The target was a DC1 domain-containing protein from the Brassicaceae, the mustard family; the sequence used may represent just one domain of it.

Target sequence: MRDEVRSIPSQTSPPVDVECLNTHEHQLHLVPRLIDFTCNACGTQGNRNPYFCLPCNFMIHRECIDLPRVININRHDHLISYTPRLGHGEWKCRVFRKKVEGFYGAYSCSKCATFAVHARCATRTGVWDMVEREGTPEEEEIVP

The site considered here combined helical residues, including R62 and E63, with loops spanning roughly Q11 to L21, D66 to R69 and R124 to E140. It mixed many acidic side chains with nonpolar ones such as P15, W128, M130 and P137.

The binder was a nanobody, numbered sequentially along its chain rather than by an antibody convention.

Starting design: EVQLVESGGGLVQAGGSLRLSCVASGITIEDHRLAWYRQPPGNERDWVATIYLERTGYADSVKGRFTVSRDNAKNTLYLQMNSLEPEDTATYYCWDNRHRIWGQGTLVTVSS

A model of the two together, with the target as the first chain:
Amino acid sequence: MRDEVRSIPSQTSPPVDVECLNTHEHQLHLVPRLIDFTCNACGTQGNRNPYFCLPCNFMIHRECIDLPRVININRHDHLISYTPRLGHGEWKCRVFRKKVEGFYGAYSCSKCATFAVHARCATRTGVWDMVEREGTPEEEEIVP
Amino acid sequence: EVQLVESGGGLVQAGGSLRLSCVASGITIEDHRLAWYRQPPGNERDWVATIYLERTGYADSVKGRFTVSRDNAKNTLYLQMNSLEPEDTATYYCWDNRHRIWGQGTLVTVSS
Repeated sequence: MRDEVRSIPSQTSPPVDVECLNTHEHQLHLVPRLIDFTCNACGTQGNRNPYFCLPCNFMIHRECIDLPRVININRHDHLISYTPRLGHGEWKCRVFRKKVEGFYGAYSCSKCATFAVHARCATRTGVWDMVEREGTPEEEEIVP
Repeated sequence: EVQLVESGGGLVQAGGSLRLSCVASGITIEDHRLAWYRQPPGNERDWVATIYLERTGYADSVKGRFTVSRDNAKNTLYLQMNSLEPEDTATYYCWDNRHRIWGQGTLVTVSS
């Protein structure tokens, strides 16, 4: 059966396009379907409604769109920053104590070369205080 | 055009309550990471509260007195402020992380 999206005539619809603000240089588009995928932003499984960048084959959870760029957590003395890829190396999450896959997004520390935390672990209740901090000079600053 | 508009500020006596609203237009805010900040007169803008999915977080100075919530049907972020103290006097701003925009602010004055 073909699904038709009816326009709502009364107002500007919100865009289904998003930017994954810390990490991906292209817009992402909502795929409103039940699809199994591995989230490029956090490395965990998803099963529906990914946001997708077609040219890059890059898929993320809806929940990962607003991952904070720079944060402080109660497990580390320095600010940590979201990175879309840790790269080559053996990474162990400083919160969960399990492997962090370097292919996916995670939090790292510019001052501590071996520091890594899964995106989901770093933003967990009781770990992150829910405040986004101002980041390094390499990042675009948020001006309140 | 994307906008956030705060309302509900005003003059209230210590111990009183206010409910601030932040109405979003040009976007839907479901699933956005949203926050309230406040700027006391002559001071820096301080974080107050954040809502992200089902999670909320609060500054220590307001924990237990303030509640952040969201009504997706009305596309509105709320801050319920109870047991107000003179130190809560500030201009209150809402913040939408997805679009990196601030509202214009609403002034809350708490008299002793």

All structures and binding effects described here came from calculation, not experiment. The starting design, which served as the current lead at the outset, could not be placed reliably on the target.

Trial 1 combined D31S in the binder's CDR1, Y52F in CDR2 and R98H in CDR3, none of which had known contacts. The variant came out behind in the prediction. Its placement was also uncertain, and no single replacement could be blamed.

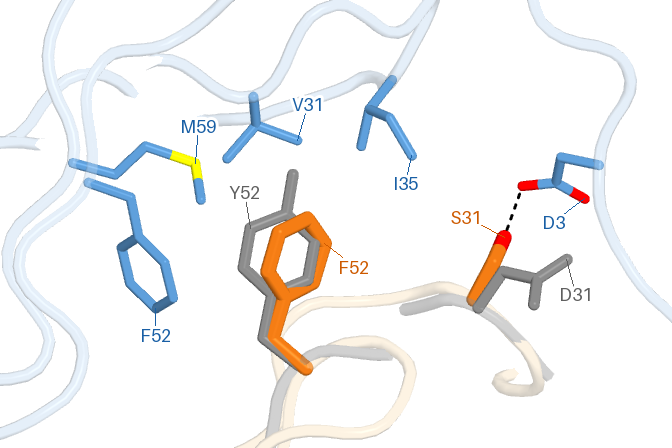
D31S and Y52F near target D3, V31, I35, F52 and M59, with the old binder overlaid on the new pose (old side chains gray, new orange, target blue). In every panel, a dashed line is a polar contact in that particular model; the description keeps to bonds found in a majority of the models.

Trial 2 made R55Y in CDR2, exchanging an arginine with no established partner for an aromatic ring. This was expected to hurt, though without a dependable pose the cause stayed unknown.

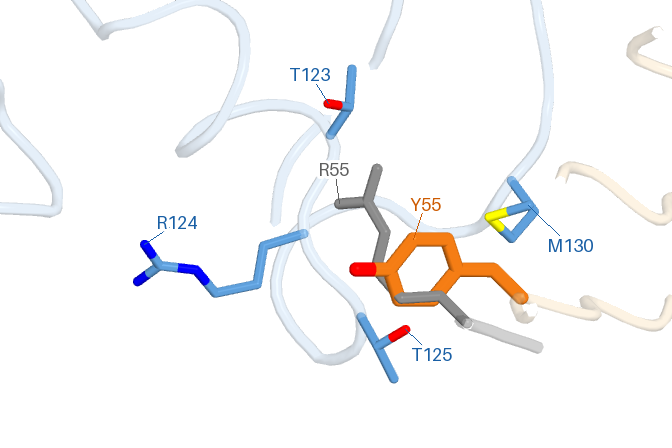
R55Y with target T123, R124, T125 and M130.

In trial 3, Y52H put a smaller ring in place of the tyrosine, whose contacts were undefined. The modelled interaction got weaker, and the binding geometry remained unresolved.

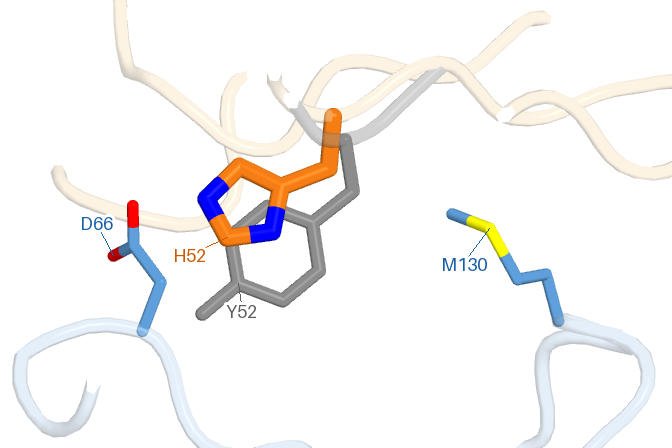
Y52H with target D66 and M130, the old binder overlaid on the new pose.

Trial 4, D31R, reversed the charge of an aspartate with no assigned partner. The variant was expected to be a weaker binder. Adding positive charge against an acidic site had not been enough to settle the pose.

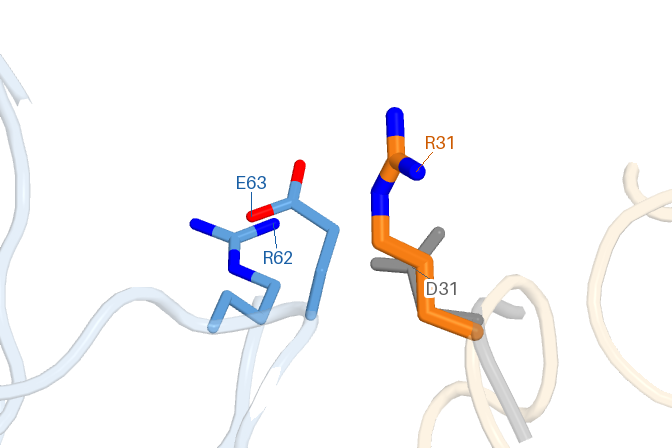
D31R with target R62 and E63.

Trial 5 introduced G57K in CDR2, where the glycine's surroundings in the complex were unknown. It came out behind in the prediction, with no trustworthy contacts to explain why.

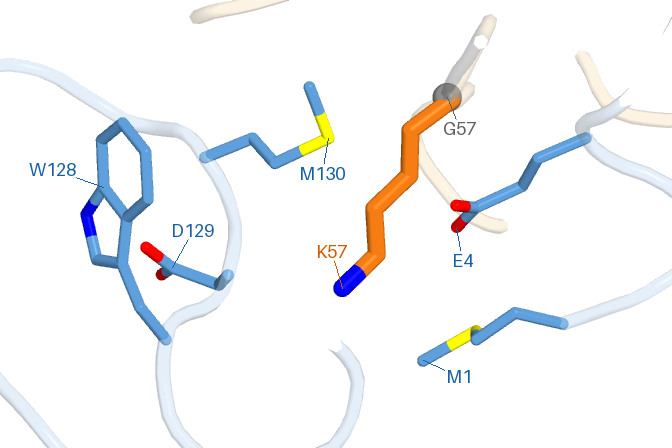
G57K with target W128, D129 and M130, the old binder overlaid on the new pose.

Trial 6 replaced the still unplaced tyrosine with a branched aliphatic residue, Y52I. The change was expected to hurt, and the nanobody's position stayed in doubt.

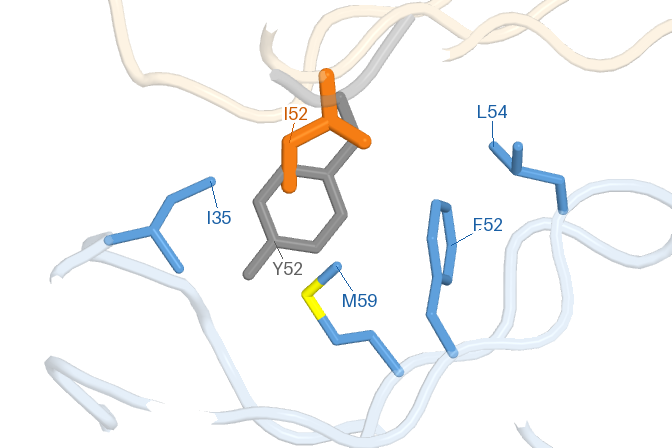
Y52I near target I35, F52, L54 and M59, the old binder overlaid on the new pose.

Trial 7 tested Y52F alone, removing only that tyrosine's hydroxyl. The modelled interaction got weaker. With neither version reliably positioned, the loss could not be traced to a hydrogen bond.

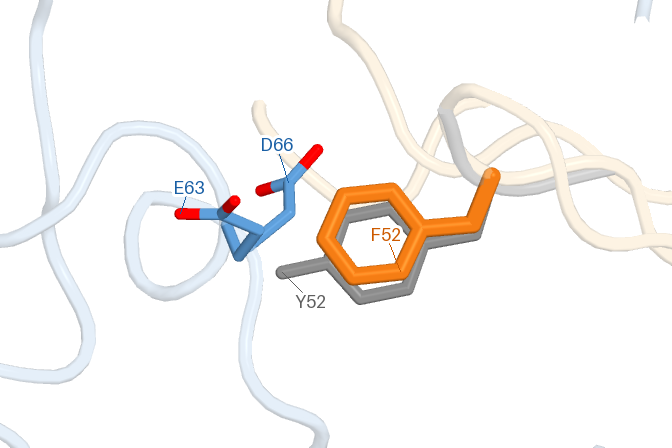
Y52F with target E63 and D66, the old binder overlaid on the new pose.

Trial 8 made E30T in CDR1, exchanging a glutamate with no known contacts for a small neutral residue. The variant came out far ahead in the prediction and became the current lead. The nanobody now had a defined pose, yet T30 itself made no lasting contact with the target. Removing a negative charge may have eased the approach to an acidic surface, but the contacts did not establish this.

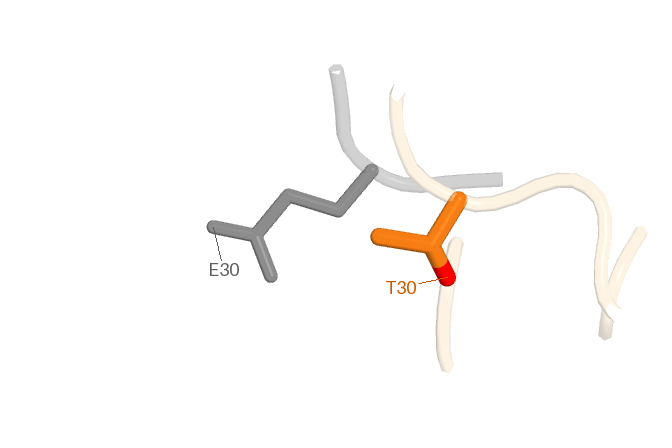
E30T, with no target residue close enough to be drawn.

Trial 9 applied Y52R to this lead. The tyrosine had hydrogen-bonded to the backbone of target E63 and rested against D66 and W128. The variant was expected to be a much weaker binder, and its pose became uncertain. The ring may have been an important support in this particular background.

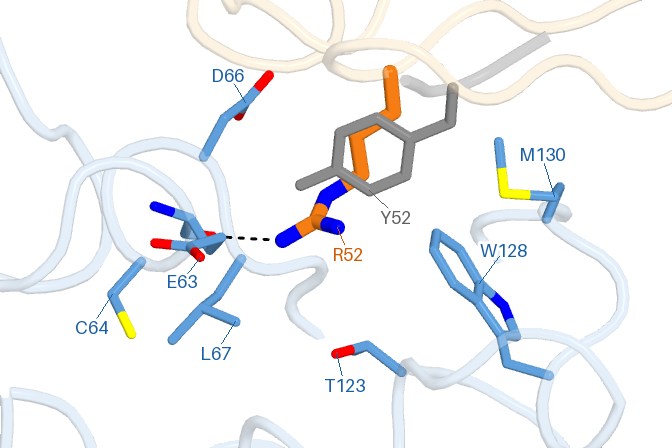
Y52R with target E63, D66, W128 and M130.

In trial 10, T50V altered a CDR2 threonine that had touched target M130 and hydrogen-bonded to its backbone. The modelled interaction got much weaker, and reliable placement was lost. Valine has nearly the same shape but no hydroxyl, which suggested that the hydrogen bond mattered.

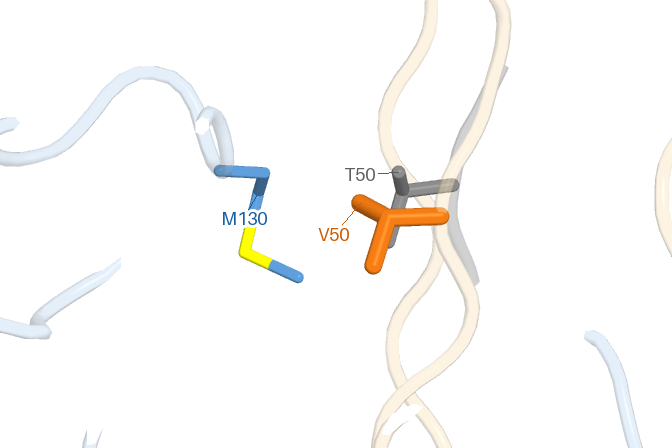
T50V with target M130.

Trial 11, R98S, shortened an arginine that had lain against target I65 and D66 and formed a salt bridge with the latter. This was expected to hurt greatly. The pose was no longer dependable, probably because serine offered neither the reach nor the charge to hold D66.

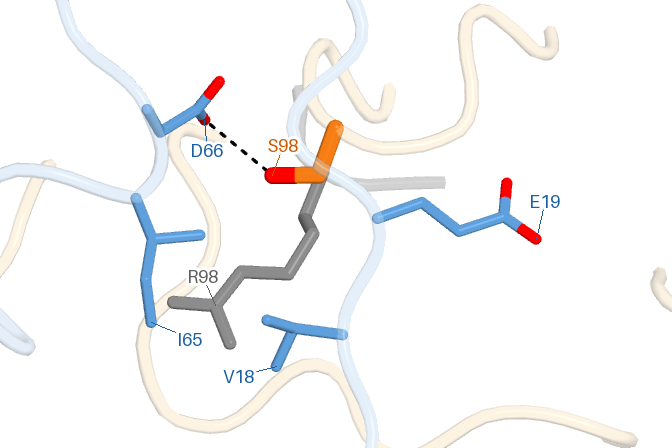
R98S with target V18, E19, I65 and D66.

Trial 12 made L53D in CDR2, where the leucine had leaned on target E63. The variant came out far behind in the prediction. The aspartate only grazed E63, and binder R100 lost a salt bridge to target E134. Trading a nonpolar surface for a negative charge beside a glutamate was the likely problem.

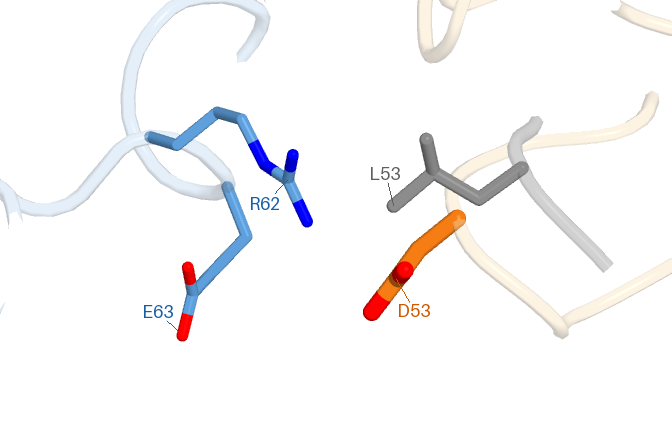
L53D with target R62 and E63.

Trial 13, E54D, trimmed a CDR2 glutamate that had no persistent target contact. The modelled interaction got weaker. The aspartate found no partner either, but the pose shifted: binder W102 met target P137, while the bridge from R100 to target E134 disappeared. Local contacts did not explain the result.

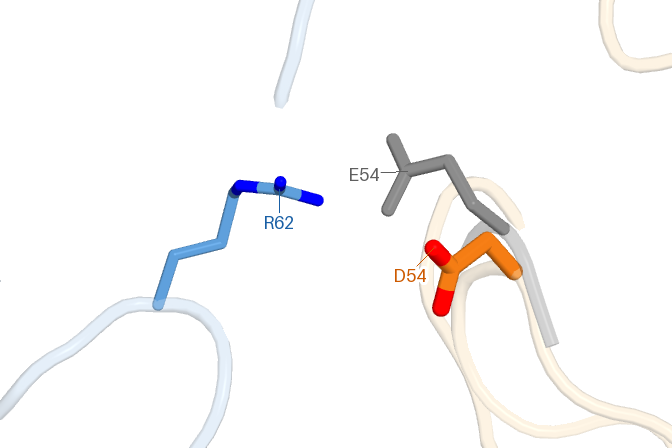
E54D with target R62.

Trial 14 combined D31W, T50V and R55W. Binder D31 had formed a salt bridge with target R62, T50 had bonded to the M130 backbone, and R55 had touched M130 while hydrogen-bonding to T125 and the T123 backbone. The variant was expected to be a far weaker binder and could not be positioned reliably. Since T50V alone had done similar damage, the tryptophans could not be judged separately.

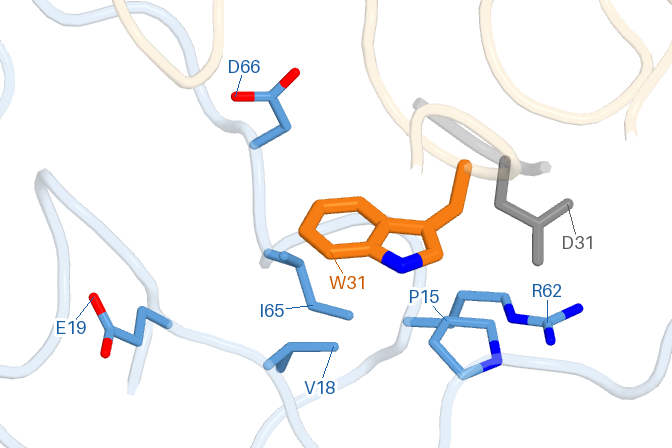
D31W with target P15, R62, I65 and D66.

In trial 15, H32F replaced a CDR1 histidine that had only brushed target D66. The prediction put the variant far behind, with an uncertain pose. So light a contact did not account for the loss; the histidine may have helped shape its loop.

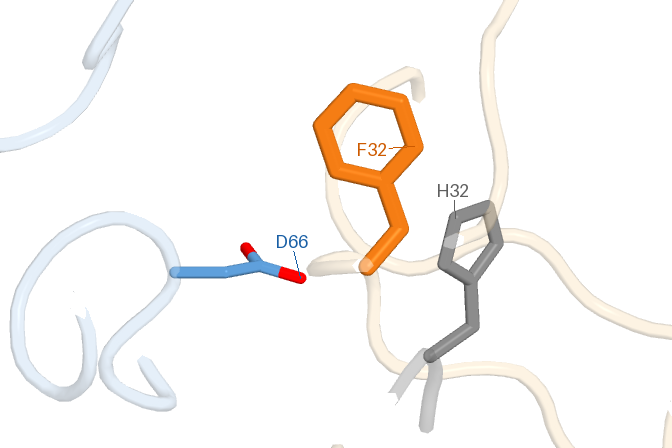
H32F with target D66.

Trial 16 made R33M in CDR1. The arginine had lain against target D66 and P68, formed a salt bridge with E132, and made hydrogen bonds to D66 involving both residues' backbones. The replacement was expected to help, and the variant became the current lead. M33 kept the bond from its own backbone to D66 and nestled against D66 and W128. As the pose shifted, binder T30 reached target P15, and framework Y37 reached T136 and P137. Binder D31 lost its close packing with R62, and R100 its bridge to E134. Better nonpolar fit apparently outweighed the lost charge pairs.

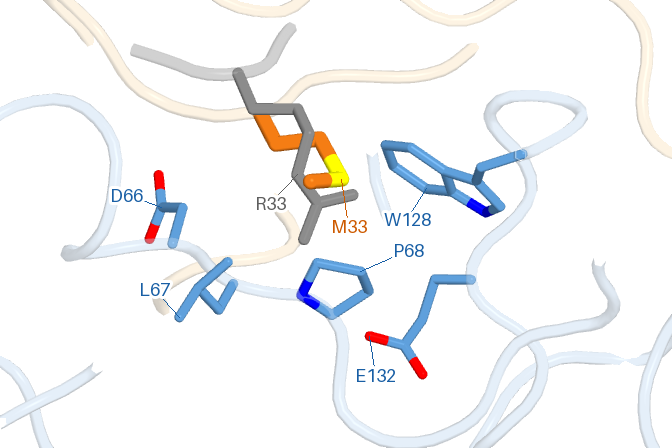
R33M with target D66, P68, W128 and E132.

Trial 17 combined M33L, G57N and the CDR3 replacement R100Y. M33 had contacted target D66 and W128, and G57 had just grazed M130. R100 had formed a salt bridge with E132 and a hydrogen bond to the E134 backbone, while lying against the like-charged R69. The modelled interaction got much weaker. L33 preserved the methionine's contacts, and N57 bonded to the D129 backbone and pressed against M130, but Y100 retained only R69. Despite some new contacts elsewhere, framework W47 also lost its hold on target M130 and E138. Losing the arginine's polar links was a plausible cause, although no replacement was isolated.

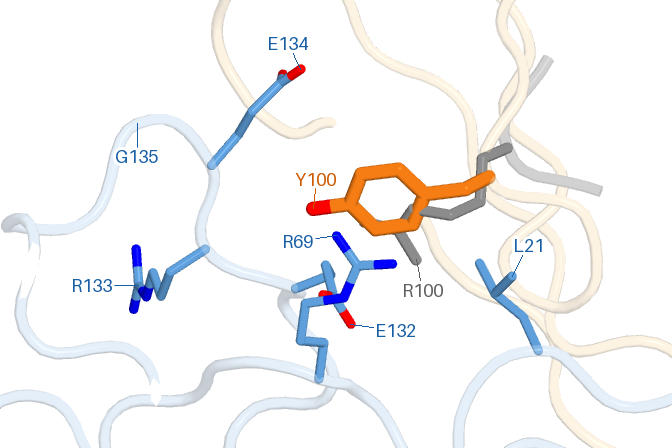
R100Y with target R69, E132 and E134.

Trial 18 brought together T30Y, Y52R and G57N. T30 had touched target P15, Y52 had rested on D66 and bonded to the E63 and D66 backbones, and G57 had scarcely reached M130. The variant was expected to be a stronger binder and became the current lead. Y30 spread along target T12, S13, P14 and P15. R52 kept both backbone bonds and lay against W128, while N57 again engaged D129 and M130. Binder E54 gained a salt bridge to target R62, D31 packed against R62 again, and R55 bonded to T125, though W47 lost contact with M130. Broader coverage probably helped, but the credit belonged to the combination: Y52R alone had fared badly in an earlier lead, and G57N had appeared in a losing set.

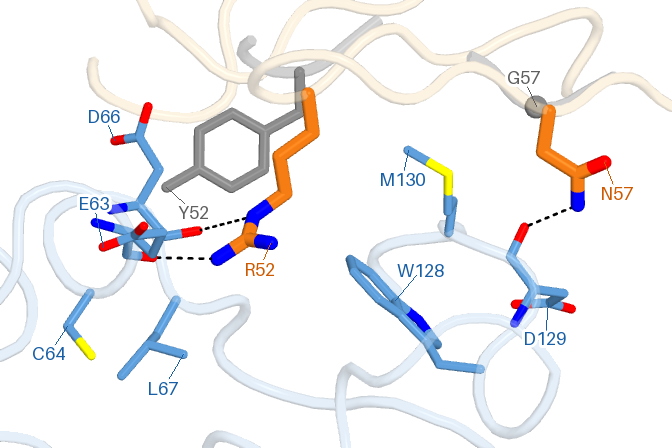
Y52R and G57N with target E63, D66, W128, D129 and M130.

This was the best design overall. It carried E30Y, R33M, Y52R and G57N relative to the start, came out far ahead of it in the prediction, and had a confidently modelled interface.

Final design: EVQLVESGGGLVQAGGSLRLSCVASGITIYDHMLAWYRQPPGNERDWVATIRLERTNYADSVKGRFTVSRDNAKNTLYLQMNSLEPEDTATYYCWDNRHRIWGQGTLVTVSS

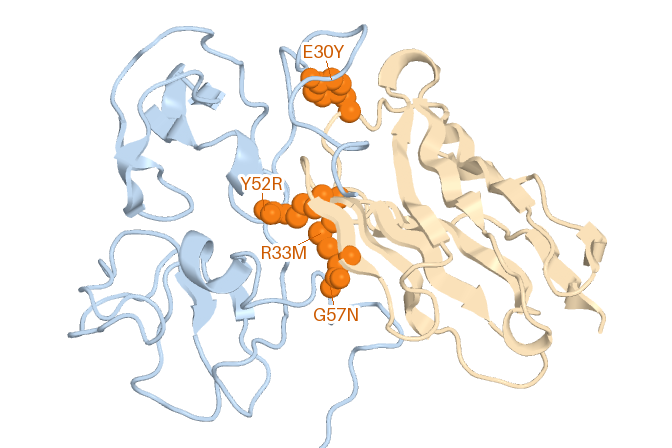
The final complex, with the target pale blue, the binder pale orange and the side chains that differed from the start as orange spheres.

The predictions favored a binder that paired selected charges, hydrogen-bonded to exposed target backbone and covered the nonpolar patches. The charge pairs joined binder R98 to target D66, R100 to E132, and D31 and E54 to R62. The backbone bonds came from a hydroxyl at binder position 50 and from long or polar side chains at 52, 55, 57 and 100. For packing, the predictions favored methionine over arginine at 33 beside target W128, and leucine at 53 against E63. Binder Y37, W95 and W102 covered the target's T136 and P137 stretch, although they were never varied. Position 30 did better with a neutral residue, and its tyrosine, like R52 and N57, was supported only in combination. The changes to avoid were acids at 30 or 53, removal of the hydroxyl at 50, shortening of R98 or E54, phenylalanine at 32 and, less certainly, loss of the arginine at 100.